The target is a bacterial HPr family phosphocarrier protein.

Target sequence: MNTRLTVNLNDFAKARKFSNETSKFLSEIDVIRGRYVVDGKSALGILTIDLSKPVDVEIHSSDPYEIKRFNDIMGEFV

Starting nanobody, numbered sequentially like the target: QVQLQESGGGLVQAGGSLRLSCAASGSTLRDYRVGWYRQAPGKEREFVAGIKVDGSTNYADSVKGRFTISRDNDTVYLQMNSLKPEDTAVYYCAAAFAGVRKRRPHELYWGQGTQVTVSS

Backbone model:
């Protein structure tokens, strides 16, 4: 199980759905593109980055239930 | 370290209501994102509702319109209305630090759970 995944958020509907799902996690989630890091729970923040290419998403958690749920839910966007 | 204690569970008839509470032992939840999760026998633990420090909320689709999460500085509540037998589960409170980033705590803190049983 991974704490960092590469996802495709290449349209507005996917980006909105993504931020809705990440908002259901208590742990911090980052969206990462190169050296830029934005709050993965902020729809406005996510839209500031170039989403035409894949981005990384990372959960900051050591809780096994959170990490499993993260992998399961983020699989839709991989 | 944060130690969480749930209360308010019990047996209730379908259509009834319960109010769950979650408090930290000797501390406040002021700087924590707090949520409720539930686990029925033989099923995976699932998200129910969450509340951020600023009071913004999120709900699982299965409970929207029936459950309301709320908070004060010390306690987080889950008001559960129009209960159904499928809401039967152990309900867990969980908390994650959301304050100023001097350190990154990577752990969720979990309560021990409170049983909710909805009979038909």
């Amino acid at each position: 199980m991974n704490t960092r995944l590469t996802v495709n958020l290449n349209d507005f509907a996917k980006a909105r759905k993504f931020s809705n799902e990440t908002s259901k996690f208590l742990s911090e989630i980052d969206v990462i593109r190169g050296r830029y890091v934005v709050d993965g729970k902020s729809a406005l923040g996510i839209l500031t980055i170039d989403l035409s290419k894949p981005v990384d998403v990372e959960i900051h958690s050591s809780d096994p239930y959170e990490i499993k749920r993260f992998n399961d839910i983020m699989g839709e966007f991989v | 370290q944060v130690q969480l204690q749930e209360s308010g569970g019990g047996l209730v008839q379908a259509g009834g209501s319960l109010r769950l509470s979650c408090a930290a032992s000797g501390s406040t939840l002021r700087d924590y994102r707090v949520g409720w999760y539930r686990q029925a026998p033989g099923k995976e633990r699932e998200f129910v509702a969450g509340i951020k420090v600023d009071g913004s909320t999120n709900y699982a689709d299965s409970v929207k319109g029936r459950f309301t999460i709320s908070r004060d500085n010390d306690t987080v509540y889950l008001q559960m209305n129009s209960l159904k037998p499928e809401d039967t589960a152990v309900y867990y409170c969980a908390a994650a630090f959301a304050g100023v980033r001097k350190r990154r705590p990577h752990e969720l803190y979990w309560g021990q759970g409170t049983q909710v049983t909805v009979s038909s």

All structures and outcomes here come from computation, so they are plausible but untested predictions.

Q: What does Arg33Ile/Gly35Phe do in the binder's CDR1?

A: It is predicted to diminish binding sharply, so the starting nanobody remains the parent sequence. Arg33 packs against target Leu26 and hydrogen-bonds to its backbone, which isoleucine's side chain cannot do. Phenylalanine may also crowd Leu26, but the model cannot place this candidate reliably.

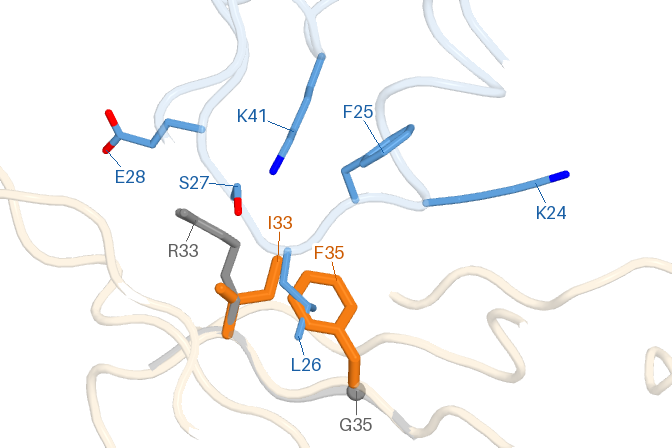
Arg33Ile/Gly35Phe overlaid on the parent's pose near target Leu26 and Lys41, with old side chains gray, new ones orange and target residues blue. The close-ups each come from a single predicted structure, whose polar contacts are dashed; the text counts only contacts that most of the models share.

Q: How does Tyr59Thr/Arg101Lys, in CDR2 and CDR3, compare?

A: It is a poorer predicted binder, with an uncertain pose. Tyr59 only grazes target Lys24, whereas Arg101 forms salt bridges with target Glu28 and Asp30. Lysine keeps the charge but may bridge two carboxylates less well than arginine's broad guanidinium group.

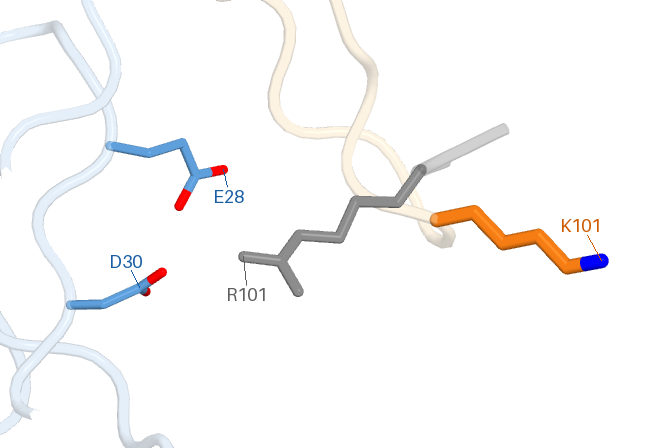
Arg101Lys with target Glu28 and Asp30.

Q: What about Arg33Val/Asn58Glu?

A: Predicted binding falls steeply. Valine cannot supply Arg33's hydrogen bond to target Leu26, and glutamate introduces a charge where Asn58 rests on target Ser23. With no dependable pose, either could be responsible.

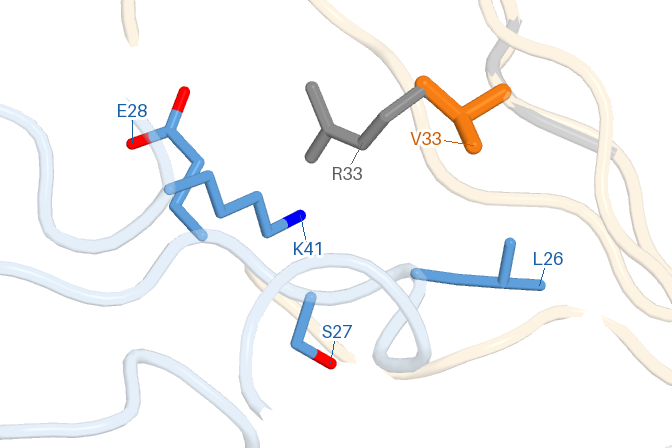
Arg33Val overlaid on the parent's pose near target Leu26 and Lys41.

Q: Does Ala96Gly/His106Ser, both in CDR3, change anything?

A: Predicted binding is about level, and the parent sequence stays. Gly96 gives up alanine's contact with target Leu26. Ser106 loses histidine's packing on target His60 and Ser61, and its backbone hydrogen bond switches from Ser62 to His60. Position 106 may therefore contribute mainly through its backbone.

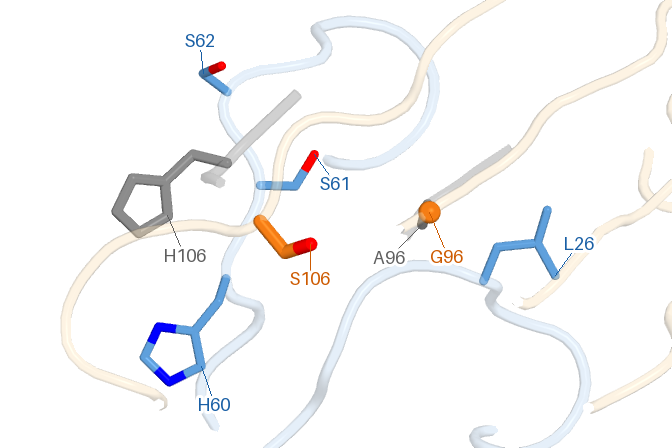
Ala96Gly/His106Ser with target Leu26, His60, Ser61 and Ser62.

Q: What comes of Lys102Arg/Glu107Pro in the same loop?

A: This is a much better predicted binder and becomes the parent sequence. Lys102 has no lasting contact, but Arg102 hydrogen-bonds to target Glu28 through a backbone group. Binder Arg101 gains a hydrogen bond to the target's Ile29 backbone and a salt bridge with Asp39, while binder Pro105 settles against Ser62. Pro107, like the glutamate, just brushes target Ser62, though it may stiffen the loop and removes a negative charge near an acidic surface.

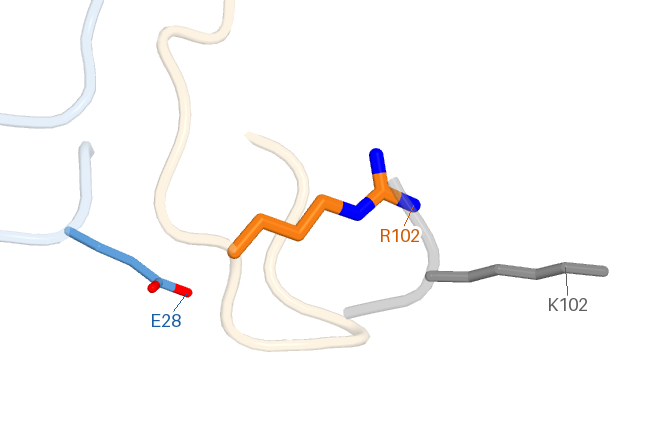
Lys102Arg with target Glu28, the earlier binder overlaid on the candidate's pose.

Q: How does Arg33Phe/Leu108Ala fare?

A: It is a far poorer predicted binder, without a trustworthy pose. Phenylalanine cannot replace Arg33's hydrogen bond, and alanine is probably too short to reproduce Leu108's packing on target Leu26, Asp63 and Glu66.

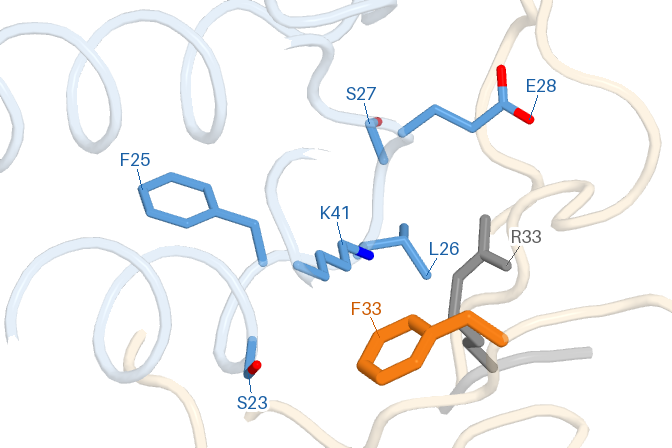
Arg33Phe with target Ser23, Phe25, Leu26 and Lys41.

Q: And Ala94Phe/Leu108Thr in CDR3?

A: The pair is predicted to diminish binding greatly, and the pose is again uncertain. Ala94 lies at the fringe of target Leu26, where a ring may not fit. Threonine offers that leucine less nonpolar surface than Leu108 does.

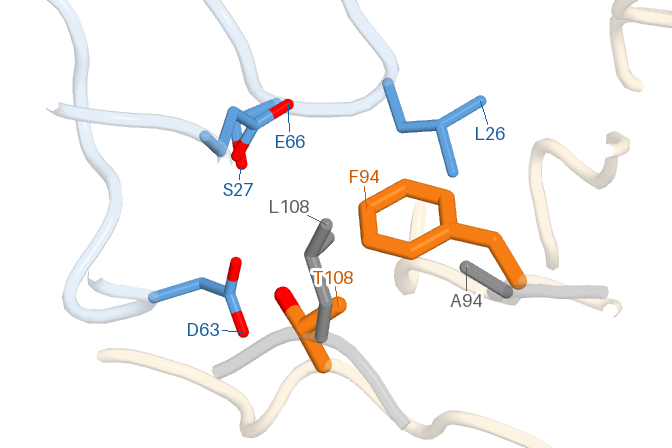
Ala94Phe/Leu108Thr overlaid on the parent's pose near target Leu26, Asp63 and Glu66.

Q: What happens with Ala96Gly/Leu108Met?

A: It gives a much poorer predicted binder that the model cannot confidently dock. Both original residues press on target Leu26. Ala96Gly is tolerated alongside His106Ser in the starting nanobody, so suspicion falls on the flexible methionine, or on disturbing two neighbors of Leu26 at once.

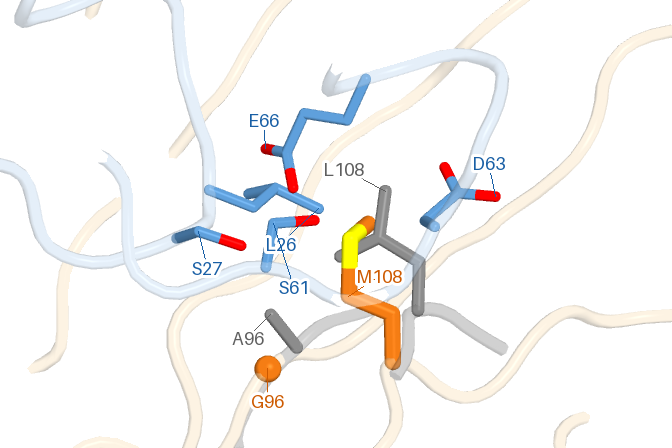
Ala96Gly/Leu108Met with target Leu26, Asp63 and Glu66.

Q: What does Ala95Gly/Ala96Pro do?

A: Predicted binding drops markedly. Both positions lose touch with target Leu26, and binder Arg101 loses its contacts with Glu28, Ile29 and Asp30. New contacts elsewhere, including binder Tyr37 with target Glu66, do not compensate. Glycine and proline have unusual backbone preferences and may redirect CDR3.

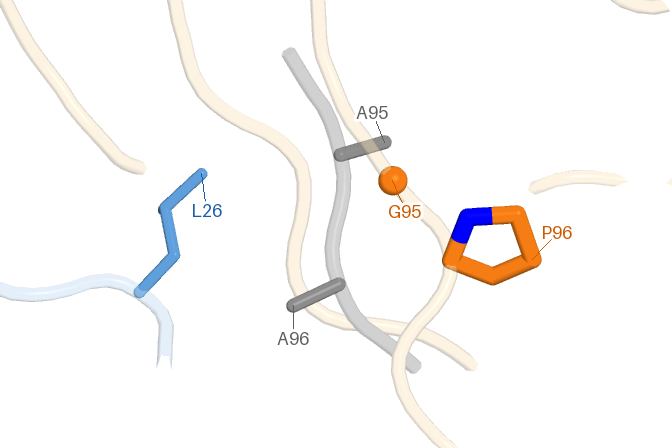
Ala95Gly/Ala96Pro with target Leu26.

Q: How does Ala94Ile/Arg103Lys turn out?

A: It is a far poorer predicted binder. Ile94 does pack on target Leu26, but Lys103 loses arginine's salt bridge with target Asp30 and its packing on Val37. Binder Arg101 also lets go of Glu28 and Ile29. Positive charge alone appears insufficient at position 103, although isoleucine may also shift the loop.

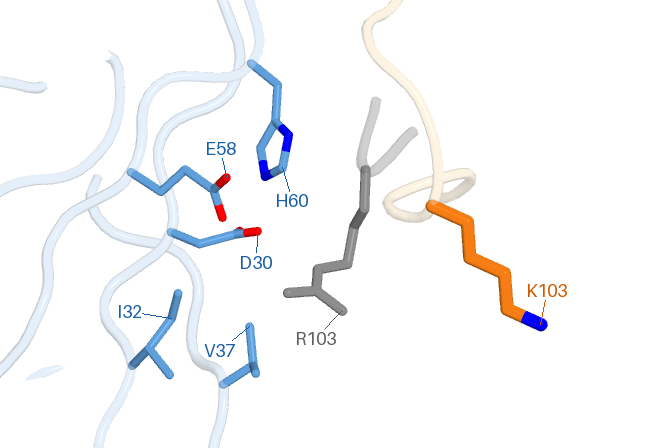
Arg103Lys with target Asp30, Val37 and His60.

Q: What is the effect of Gly35Arg/Ala95Ser?

A: These edits are predicted to diminish binding severely, leaving no reliable pose. Both original residues skim target Leu26. A long, positive arginine may be hard to accommodate there, and serine adds a hydroxyl beside a nonpolar side chain.

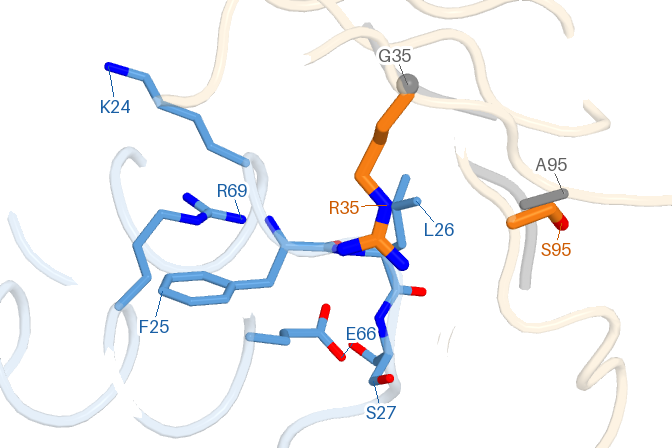
Gly35Arg/Ala95Ser overlaid on the parent's pose near target Lys24, Leu26 and Arg69.

Q: Where does Asn58Ala/His106Gln lead?

A: It yields a better predicted binder, which becomes the parent sequence. Ala58 keeps asparagine's contact with target Ser23 but not Lys24, and Gln106 preserves the backbone hydrogen bonds to target His60 and Ser62. Binder Arg103 gains a backbone-mediated hydrogen bond to Glu28 while Arg101 loses its bond to Ile29. This exchange does not clearly explain the gain.

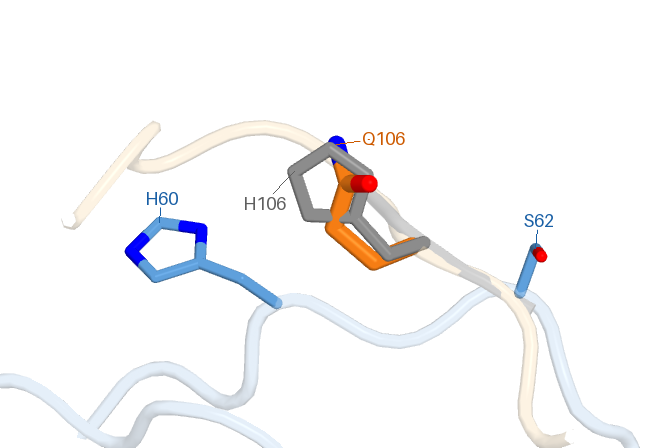
His106Gln with target His60 and Ser62.

Q: What about Ala58Tyr/Arg104Leu?

A: Predicted binding declines. Tyr58 rests on target Ser23 as alanine does, and Leu104, like arginine, hardly reaches target His60. The contacts reveal no cause, though losing a positive charge near an acidic surface could matter.

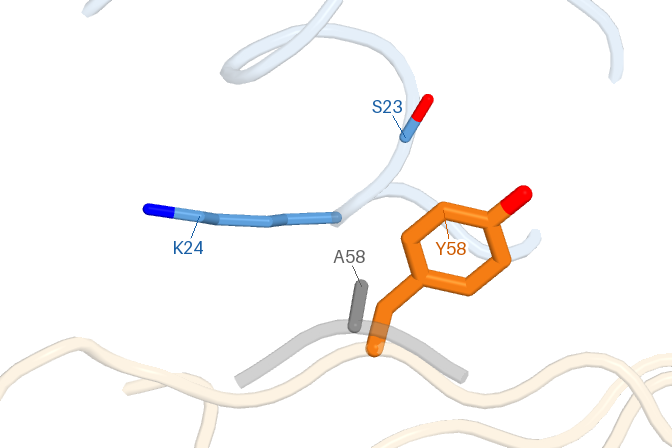
Ala58Tyr with target Ser23 and Lys24.

Q: How does Asp31Asn/Gly35Asp in CDR1 perform?

A: It is predicted to boost binding and is carried forward as the parent sequence. Position 31 makes no lasting contact either way, while Asp35 packs on target Leu26, which glycine only skims. Binder Arg33 trades its hydrogen bond to the Leu26 backbone for bonds to the backbones of Ser23 and Phe25. Binder Tyr37 leaves Leu26 and hydrogen-bonds to target Arg69, and binder Glu44 loses its salt bridge with Lys68. Aspartate may help orient Arg33, but neither edit is tried alone.

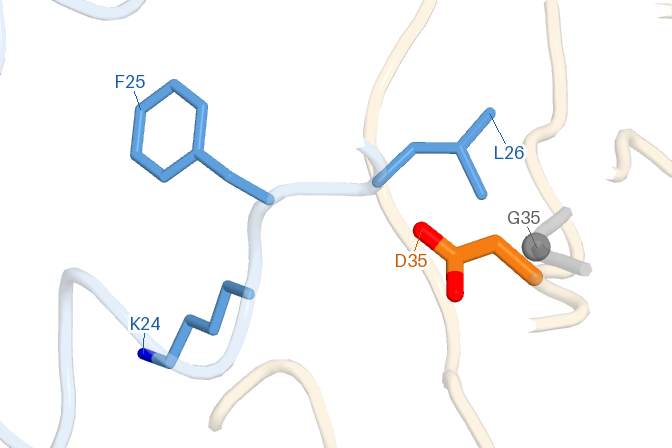
Gly35Asp with target Lys24, Phe25 and Leu26.

Q: What follows from Lys52Ile/Arg101Tyr?

A: The candidate is a much poorer predicted binder with no convincing pose. Lys52, in CDR2, lies against target Lys41, and shorter isoleucine may not reach it. Uncharged tyrosine cannot keep Arg101's salt bridge with target Asp30 and probably suits neighboring Glu28 and Asp39 less well.

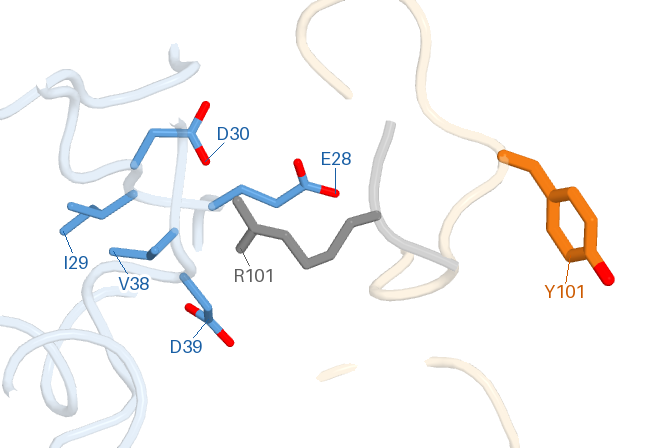
Arg101Tyr overlaid on the parent's pose near target Glu28, Asp30 and Asp39.

Q: And Lys52Arg/Pro105Leu?

A: Predicted binding is greatly diminished. Arg52 leaves target Lys41 and merely grazes Ser23, while Leu105 keeps proline's packing on target Ser61 but not His60. Binder Tyr37 and Arg45 lose contacts with target Tyr65. New salt bridges, including binder Arg102 with Glu28 and Arg104 with Asp30, do not offset the losses.

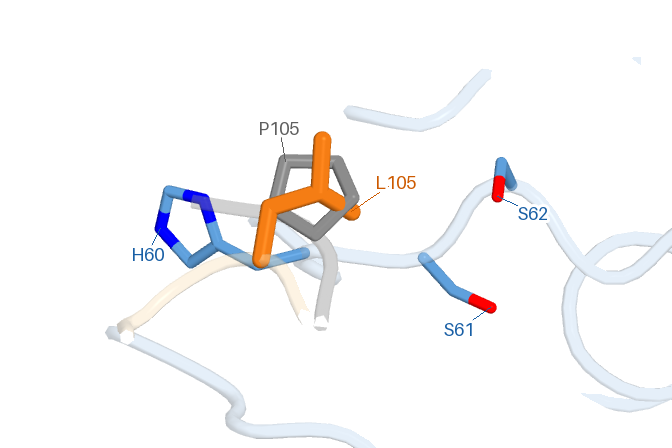
Pro105Leu with target His60, Ser61 and Ser62.

Q: How does Ala95Val/Pro105Ser compare?

A: It is a far poorer predicted binder. Val95 stays at the edge of target Leu26, and Ser105 barely reaches His60 and Ser61. Binder Gln106 gains hydrogen bonds to target Ser62, but packing on Tyr65, Lys41 and Glu28 is lost. Both replacements of Pro105 reduce its contacts, suggesting that its rigid ring positions the loop.

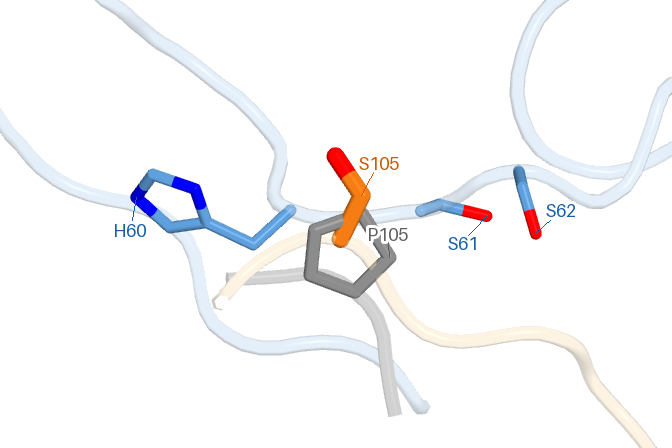
Pro105Ser with target His60, Ser61 and Ser62.

Q: What does Ala58Ser/Ala95Gln bring?

A: It brings a large fall in predicted binding and an unresolved pose. Serine is a modest change beside target Ser23, so the longer, polar glutamine near target Leu26 seems the likelier cause.

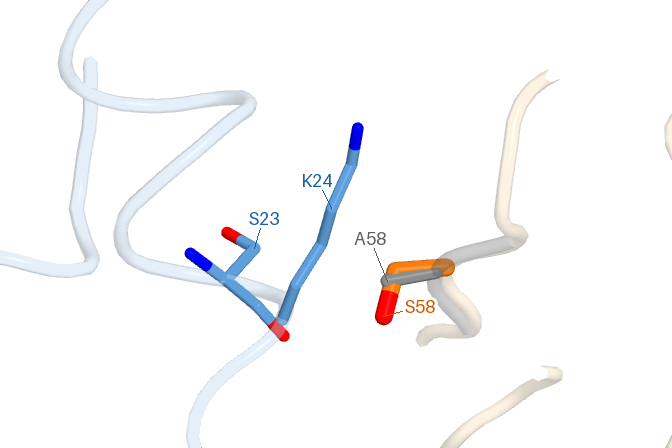
Ala58Ser overlaid on the parent's pose near target Ser23 and Lys24.

Q: What is the result of Tyr59Gln/Arg103Val?

A: The pair is predicted to diminish binding strongly. Gln59 grazes target Lys24 as tyrosine does, but Val103 loses all of arginine's contacts, with target Glu28, Asp30, Val37 and His60. Binder Arg101 also releases Glu28 and Asp30. Binder Arg102 and Arg104 take up those acids, apparently without making good the loss.

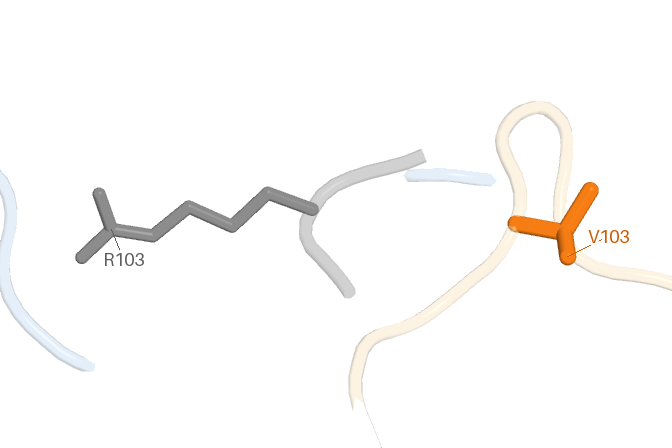
Arg103Val, with the earlier binder overlaid on the candidate's pose and no target residue near enough to draw.

The best design carries Asp31Asn/Gly35Asp/Asn58Ala/Lys102Arg/His106Gln/Glu107Pro. It is a far better predicted binder than the starting nanobody, and its interface is modelled with confidence.

Final sequence: QVQLQESGGGLVQAGGSLRLSCAASGSTLRNYRVDWYRQAPGKEREFVAGIKVDGSTAYADSVKGRFTISRDNDTVYLQMNSLKPEDTAVYYCAAAFAGVRRRRPQPLYWGQGTQVTVSS

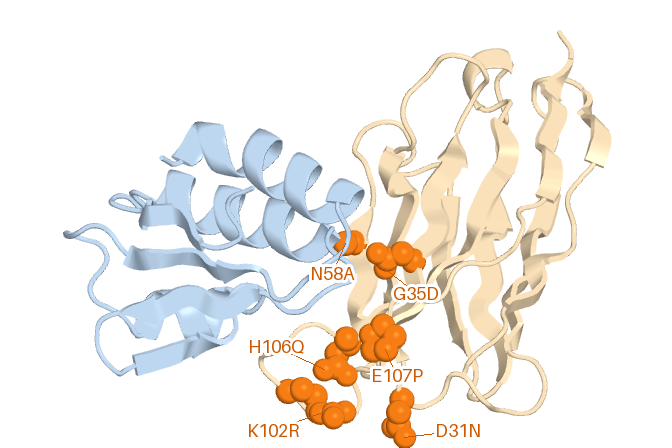
The final complex, with the target pale blue, the binder pale orange and side chains that differ from the start as orange spheres.

The predictions favor a binder that encloses target Leu26 with Arg33, Asp35, Ala96 and Leu108, keeping alanines at 94 and 95 and using Arg33 to hydrogen-bond to the nearby target backbone. They favor arginines at binder positions 101 to 103 against the acidic patch of Glu28, Asp30 and Asp39, followed by Pro105 on target His60 and Ser61. Position 106 accepts several polar side chains, and Pro107 arrives with the largest predicted gain. Around this core, binder Tyr37 and Arg45 hold target Tyr65, while binder Phe47, Lys52 and Ala58 meet target Lys24, Lys41 and Ser23, respectively.

Because the edits come in pairs, individual effects remain inferences. Still, the predictions disfavor replacing Arg33, Pro105 or Leu108, putting bulky residues at 35, 94 or 95, and exchanging Arg101 or Arg103, even for lysine.